# Minibinder variants against a nuclear transport factor 2 family protein

The target is a nuclear transport factor 2 family protein from Sphingobacteriaceae.

Target sequence: MKQFLLSALLAASVCIPSGIAQPAKKASSPSSKTLYSTIMAMDKQVFDAYNNCDLKKFDDYFTRDVEFFHDRTGRTESRHDLMKTMKSLCESGGMRRVLVSAKVYPLDFYGALEIGTHRFYKIVNGKKQAAGSAKFINVWKHDDDKWQIARVISYDHD

Starting binder: SEAEIERQMSETRGKIIQVVKAMDEVAAAAAAAGEDDDDEDSESAKRRRALMNELIPLLLYLAKKLPELDELQ

Predicted structure:
Amino acid sequence: MKQFLLSALLAASVCIPSGIAQPAKKASSPSSKTLYSTIMAMDKQVFDAYNNCDLKKFDDYFTRDVEFFHDRTGRTESRHDLMKTMKSLCESGGMRRVLVSAKVYPLDFYGALEIGTHRFYKIVNGKKQAAGSAKFINVWKHDDDKWQIARVISYDHD
Amino acid sequence: SEAEIERQMSETRGKIIQVVKAMDEVAAAAAAAGEDDDDEDSESAKRRRALMNELIPLLLYLAKKLPELDELQ
């Protein structure tokens, strides 16, 4: 009876250590497919807010200290500048952004890089009017289950 | 070569992580000091812009090199 109970405890102990030792790769960052889907969902939400002129929701997707660099002007814009521009844009009928393509890369323990191309248009007299295109880089910060854009590079404008 | 491109990209990603962590430290220190987020002439704002100037070429370098790596695969 005592040997049977000891054998059962040893079997349970051996299984527990073996199970723990096996998942060395499970401690790694999320797969690129999972991260890609996450950032594409975040990109959609922030730019749905942009496209609908939901300024409060749009603002929530940026860090307090976010900065934007535009290669065309060489100017770096603050969060304050971004929100002033967005308010003015929405008062003048808004702008529509379309994501053309993006690739997503991890920034280990910080967040992610999103690198892609997007286009802009306005609706004028019921018709789409092209308003430019550019390449972009978004630095996404992941903090307390929240994703926010911390830095933006806009380049190769057409 | 593919191996050299991968090494350069890994090194550049490491530098990017260092810069963005430094930006977070500047933001945290400014918040602890009660600084106005809109004060673009503060010492924290000047430090943030300097870090942004370090970050821009690193990000553009990665964006340039990624198509080269994809083509090699």

All structures and effects on binding described here are computed predictions, not laboratory measurements.

## Val20Phe/Ala31Tyr

The complex with Val20Phe/Ala31Tyr is predicted to be tighter than with the starting binder. Both swaps lie in helix 1. Val20 packs against target Tyr110, and the larger Phe20 also reaches target Val139. Tyr31 grazes target Arg64, where alanine had no steady partner. Fuller hydrophobic packing may explain the gain, though neither swap is tested alone. This variant becomes the parent.

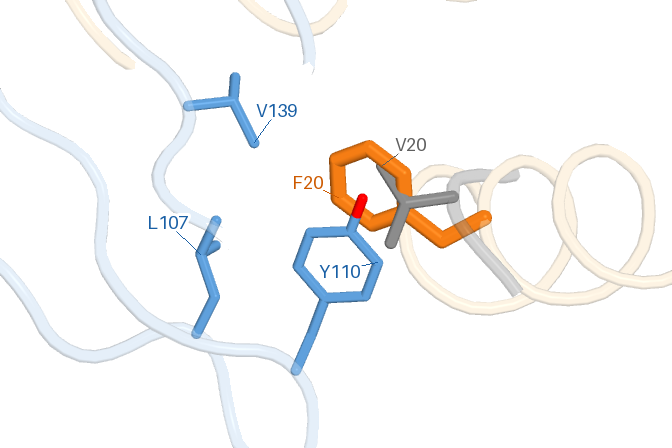
Val20Phe near target Leu107, Tyr110 and Val139, with the old side chain gray, the new one orange and target residues blue. The close-ups each come from a single predicted structure, whose polar contacts are dashed; the discussion ignores those that don't recur across predictions.

## Asp24Asn/Leu60Asn

Compared with the parent, Asp24Asn/Leu60Asn is predicted to reduce affinity sharply. Helix 1 loses the charge behind Asp24's salt bridge to target Lys141, and helix 2 loses the hydrophobic side chain resting on target Tyr155. Either could matter, but no reliable binding geometry emerges.

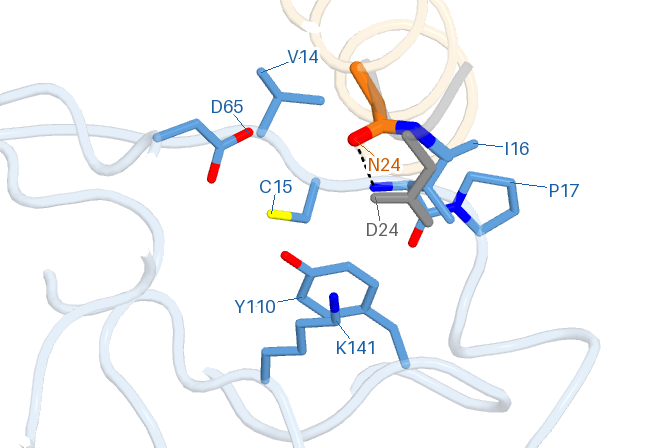
Asp24Asn with target residues including Asp65, Tyr110 and Lys141.

## Arg49Trp/Leu62Val

Arg49Trp/Leu62Val in helix 2 sends predicted binding down. Arg49 forms a salt bridge with target Glu67 and packs against target Thr76, while the uncharged tryptophan finds no lasting partner. Shortening Leu62 to valine turns packing on target Leu113 into glancing contact with it and Ile115. The parent stands.

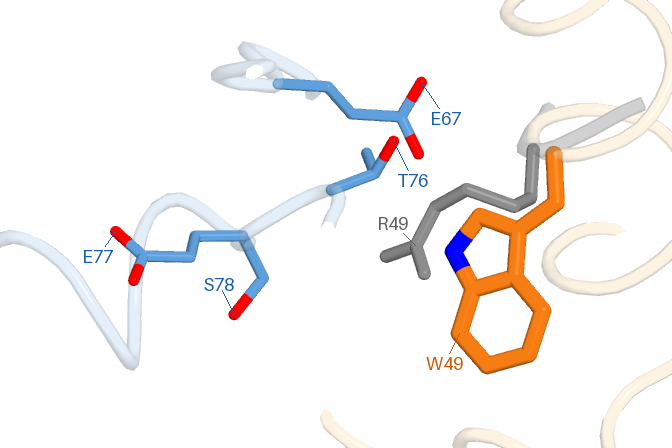
Arg49Trp near target Glu67, Thr76, Glu77 and Ser78.

## Ala27Asp/Asp38Glu

Next comes Ala27Asp/Asp38Glu, which badly hurts modelled binding. Ala27 in helix 1 just brushes target Asp65, so aspartate here puts like charges together, a likely source of repulsion. In the binder's loop, Asp38 rests against target His80, a contact the longer glutamate does not hold.

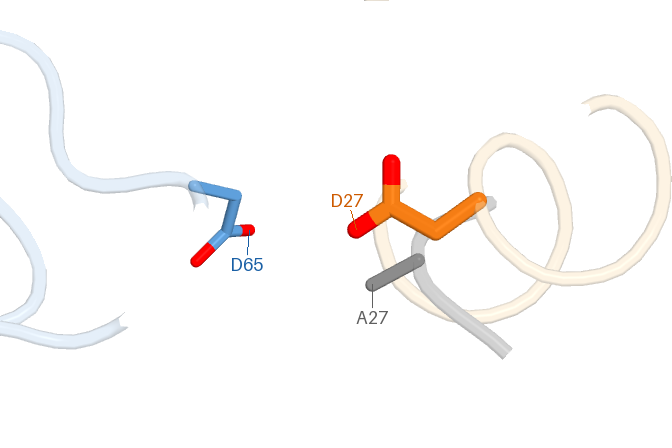
Ala27Asp beside target Asp65.

## Glu40Leu/Leu59Arg

With Glu40Leu/Leu59Arg in place, the binder is expected to bind far worse, and the model cannot dock it with confidence. Leu40 removes a loop charge that sat near the similarly charged target Asp81. Arg59 puts a charge in helix 2 where leucine packed against target Val139 and Ile153, plausibly a costly place to bury one.

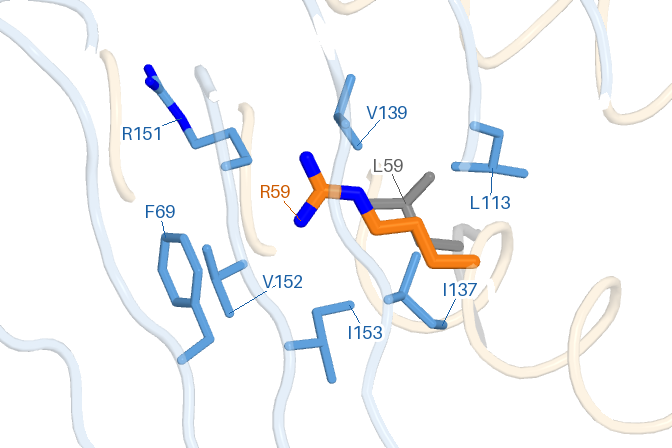
Leu59Arg with target residues including Val139, Arg151 and Ile153.

## Asp24Tyr/Leu60Phe

The complex with Asp24Tyr/Leu60Phe is likely much looser than the parent's, and its geometry is uncertain. Tyrosine cannot replace Asp24's salt bridge to target Lys141, and phenylalanine adds bulk where Leu60 met target Tyr155. The same two positions change together again, so their effects remain entangled.

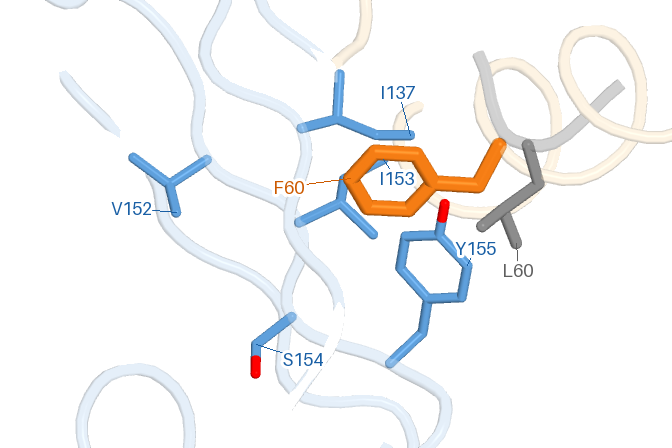
Leu60Phe, overlaid on the parent's pose, near target Ile137, Ile153 and Tyr155.

## Met23Leu/Leu66Ala

Relative to the parent, Met23Leu/Leu66Ala is predicted to weaken affinity greatly. Met23 in helix 1 lies against target Arg151, which the shorter, branched leucine only skims. Ala66 in helix 2 still meets target Tyr105 but offers less surface than leucine, and binder Asp70 loses its hydrogen bond to that tyrosine. Thinner packing at both sites may be responsible.

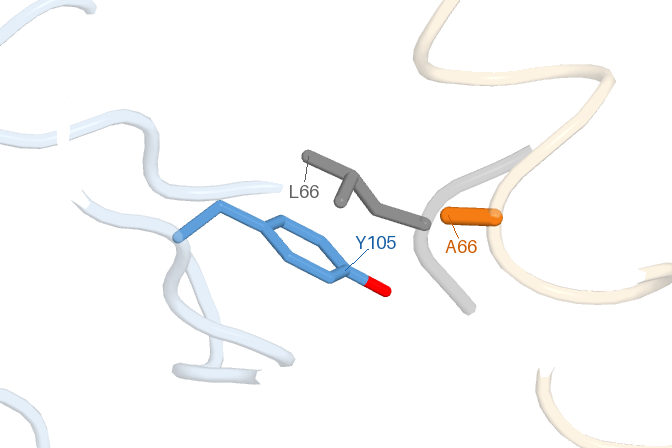
Leu66Ala beside target Tyr105, with the parent overlaid on the new pose.

## Leu59Glu/Ala63Ser

Leu59Glu/Ala63Ser in helix 2 takes computed binding steeply down. Glu59 gains a salt bridge to target Arg151 and keeps target Ile153, but leaves Val139. Ser63 keeps target Ile137 and trades Ile115 for Tyr155, and the binder shifts on the target. The new ion pair apparently cannot pay for placing polar groups on a hydrophobic surface.

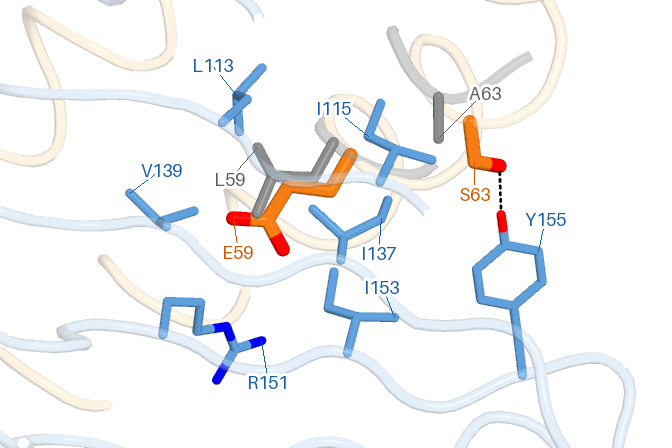
Leu59Glu/Ala63Ser with target residues including Ile115, Ile137, Val139, Arg151, Ile153 and Tyr155.

## Phe20Leu/Leu59Tyr

Consider Phe20Leu/Leu59Tyr: it is predicted to harm binding severely. Leu20 keeps phenylalanine's partners, target Tyr110 and Val139. Tyr59 keeps target Val139 and Ile153 and adds Leu113, but binder Arg48 and Arg49 lose contacts with target Glu67. The bulky ring may unsettle helix 2, though the local contacts show no obvious fault.

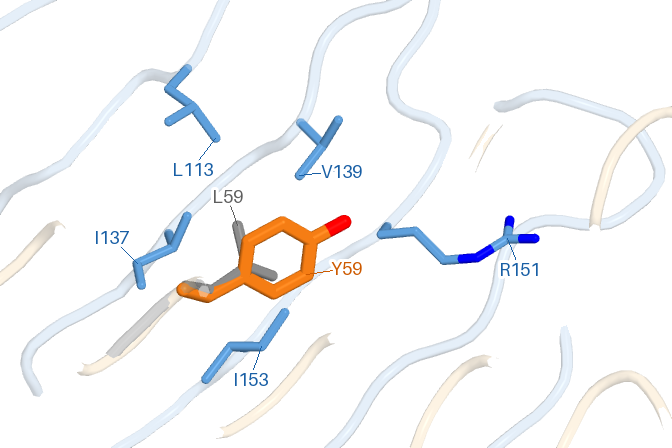
Leu59Tyr near target Leu113, Val139 and Ile153, with the parent overlaid on the new pose.

## Arg49Ile/Ile56Phe

Carrying Arg49Ile/Ile56Phe in helix 2, the binder plausibly binds much worse in the model. Ile49, like tryptophan before it, gives up arginine's contacts with target Glu67 and Thr76. Phe56 keeps isoleucine's packing against target Phe69 and Ile153 and adds Thr76. The lost salt bridge and the added bulk are both candidate causes.

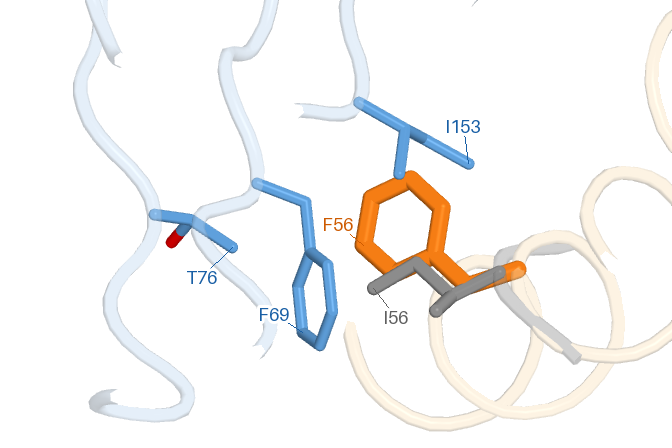
Ile56Phe near target Phe69, Thr76 and Ile153.

## Asp37Gln/Pro67Phe

The complex bearing Asp37Gln/Pro67Phe is expected to be far looser than the parent's. Neutral Gln37 in the loop loses aspartate's salt bridge to target Arg64. In helix 2, Pro67 packs against target Lys103, whereas phenylalanine merely grazes target Ile115. Each swap gives up a contact for little in return.

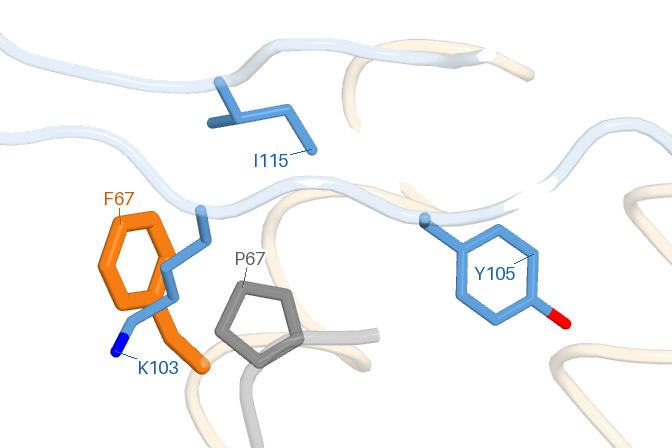
Pro67Phe near target Lys103, Tyr105 and Ile115.

## Ile17Val/Phe20Leu

Against the parent, Ile17Val/Phe20Leu is predicted to enhance affinity. In helix 1, Ile17 has no steady partner, but Val17 packs against target Leu107 and Tyr110, while Leu20 retains target Tyr110 and Val139. Smaller side chains may seat the helix better, even as binder Arg49 loses its bridge to target Glu67. Leucine's showing here casts suspicion on Tyr59 in the earlier pairing. This variant becomes the parent.

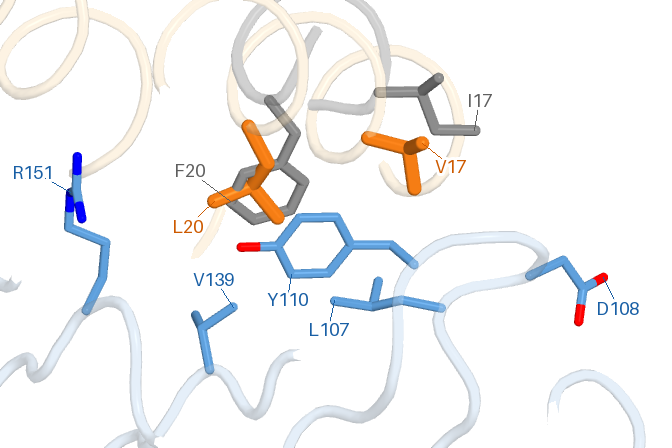
Ile17Val/Phe20Leu with target residues including Leu107, Tyr110 and Val139.

## Leu20Ile/Ala63Glu

Leu20Ile/Ala63Glu moves predicted binding down from the new parent. Ile20 meets the same target residues as leucine, Tyr110 and Val139. Ala63 sits against target Ile115 and Ile137, while glutamate leaves Ile137 for Tyr155. A charge probably suits those isoleucines poorly, although the changed branching at binder position 20 could contribute.

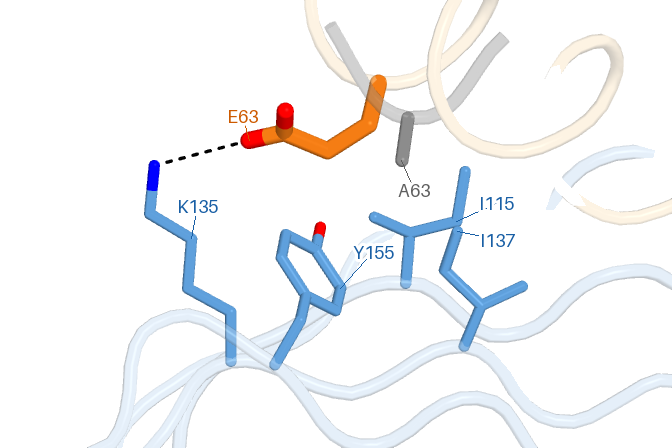
Ala63Glu near target Ile115, Lys135, Ile137 and Tyr155.

## Leu20Arg/Leu60Ala

Turning to Leu20Arg/Leu60Ala, modelled binding suffers heavily and no dependable pose is found. Arginine brings a charge to the site where Leu20 packed against target Tyr110 and Val139, near the target's positive Lys141 and Arg151. Alanine removes most of the side chain that covered target Ile153 and Tyr155. Either could disrupt the interface.

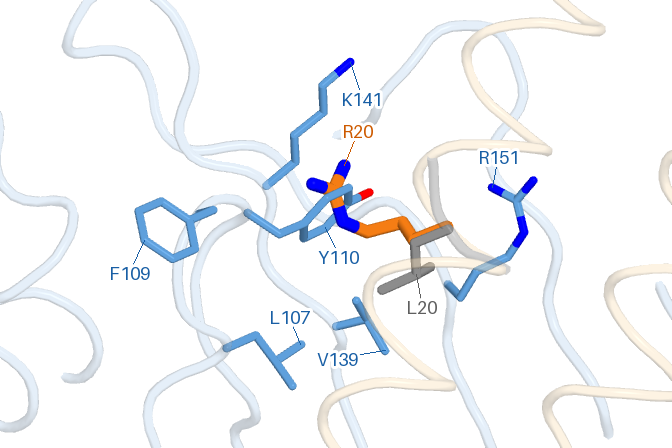
Leu20Arg, overlaid on the parent's pose, with target residues including Tyr110, Val139, Lys141 and Arg151.

## Leu20Ile/Ile56Ser

With Leu20Ile/Ile56Ser, the binder is predicted to bind far worse than the parent. Ile20 again keeps target Tyr110 and Val139. Ser56 still touches target Phe69, but is small and polar, and binder Met52 moves from target Glu67 and Arg151 toward that ring. The drop exceeds that of the other Ile20 variant, suggesting that Ile56's hydrophobic bulk matters.

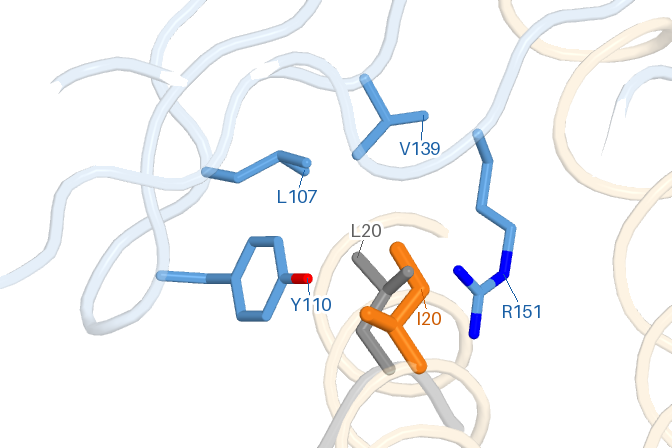
Leu20Ile near target Leu107, Tyr110, Val139 and Arg151.

## Met23Gln/Glu40Lys

The complex with Met23Gln/Glu40Lys is likely tighter than the parent's. Gln23 preserves methionine's packing against target Arg151, and its amide adds hydrogen bonds to that residue and target Glu67. In the loop, Lys40 turns a like-charge encounter with target Asp81 into a salt bridge. Both swaps suit their polar surroundings, and both carry forward in the new parent.

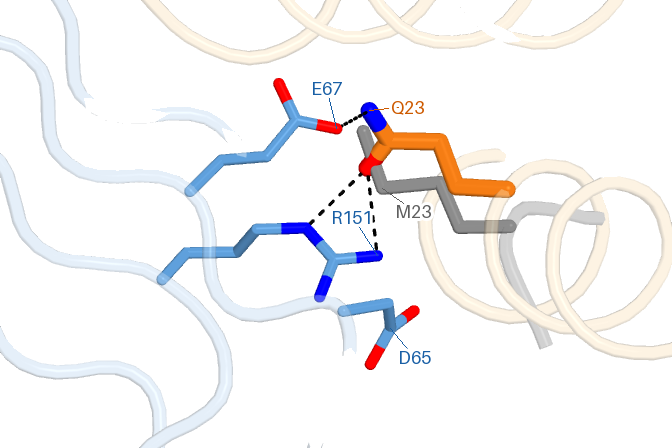
Met23Gln near target Asp65, Glu67 and Arg151.

## Gln23Met/Leu59Ala

Compared with the parent, Gln23Met/Leu59Ala is predicted to leave affinity about the same. Met23 still packs against target Arg151 but gives up glutamine's hydrogen bonds. Ala59 keeps target Ile137 while losing Val139 and Ile153. These losses do not explain the level outcome, which suggests that neither Gln23 nor Leu59 is indispensable. The parent is retained.

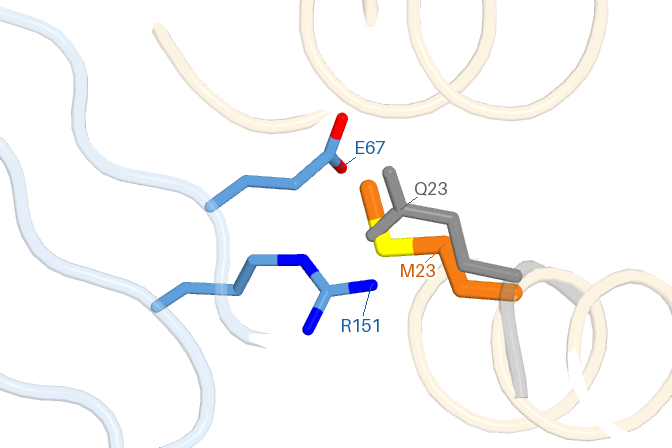
Gln23Met near target Glu67 and Arg151, with the parent overlaid on the new pose.

## Arg13Lys/Leu60Arg

Arg13Lys/Leu60Arg leaves computed binding roughly flat. In helix 1, lysine reproduces arginine's hydrogen bond to the backbone of target Pro106 and its packing against target Leu107. Arg60 lies against target Tyr155 as leucine did, perhaps through its long aliphatic stem. Neither swap is kept.

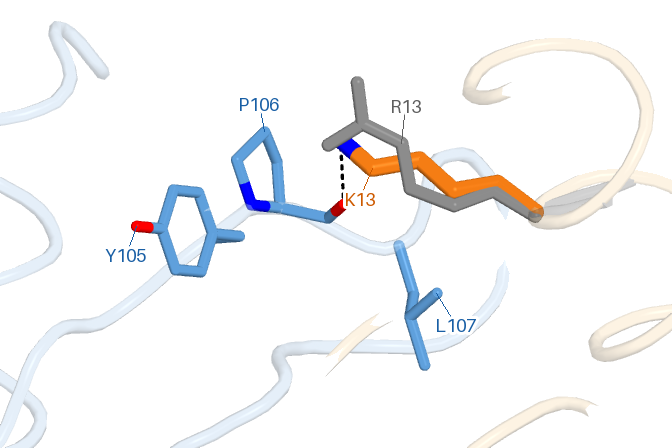
Arg13Lys near target Tyr105, Pro106 and Leu107.

## The resulting binder

The best design is the parent established by Met23Gln/Glu40Lys. It differs from the start by Ile17Val/Val20Leu/Met23Gln/Ala31Tyr/Glu40Lys and is predicted to bind far better, with a confidently modelled interface.

Final binder: SEAEIERQMSETRGKIVQVLKAQDEVAAAAYAAGEDDDDKDSESAKRRRALMNELIPLLLYLAKKLPELDELQ

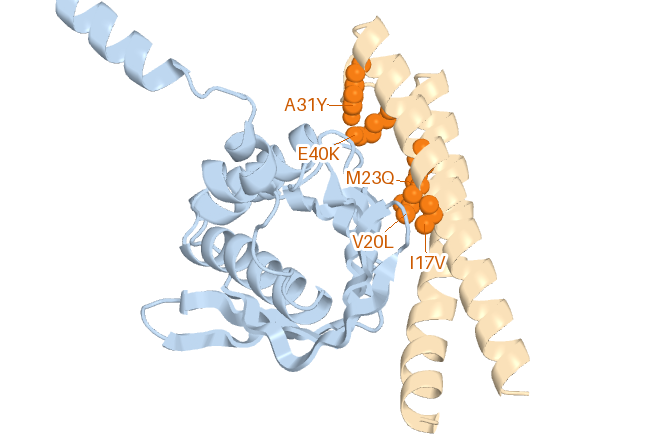
The whole complex, with the target pale blue, the binder pale orange and side chains changed from the start as orange spheres.

## What this target wants

The predictions favor moderately sized hydrophobic side chains across the target's strands and adjoining loop. In helix 1, Val17 and Leu20 cover target Leu107, Tyr110 and Val139. In helix 2, Ile56 meets target Phe69, Leu59 and Ala63 cover the patch around target Ile137, and Leu66 meets target Tyr105. Alanine appears tolerable at binder position 59, and arginine at 60, where leucine rests on target Tyr155.

Around this core, they favor matched polar partners: Asp24 with target Lys141 and Arg151, Asp37 with target Arg64, Lys40 with target Asp81, and Arg48 and Arg49 with target Glu67 and Glu77. Binder position 23 takes glutamine or methionine against target Arg151, position 13 takes arginine or lysine, and Tyr31 lies against target Arg64 and Asp65.

The models disfavor variants with charges at binder positions 20, 59 or 63, aromatic rings at 56, 59 or 67, serine at 56, an acid at 27, or loss of the charge at 24, 37 or 49. Every swap is tested in a pair, so these preferences for individual positions remain inferences.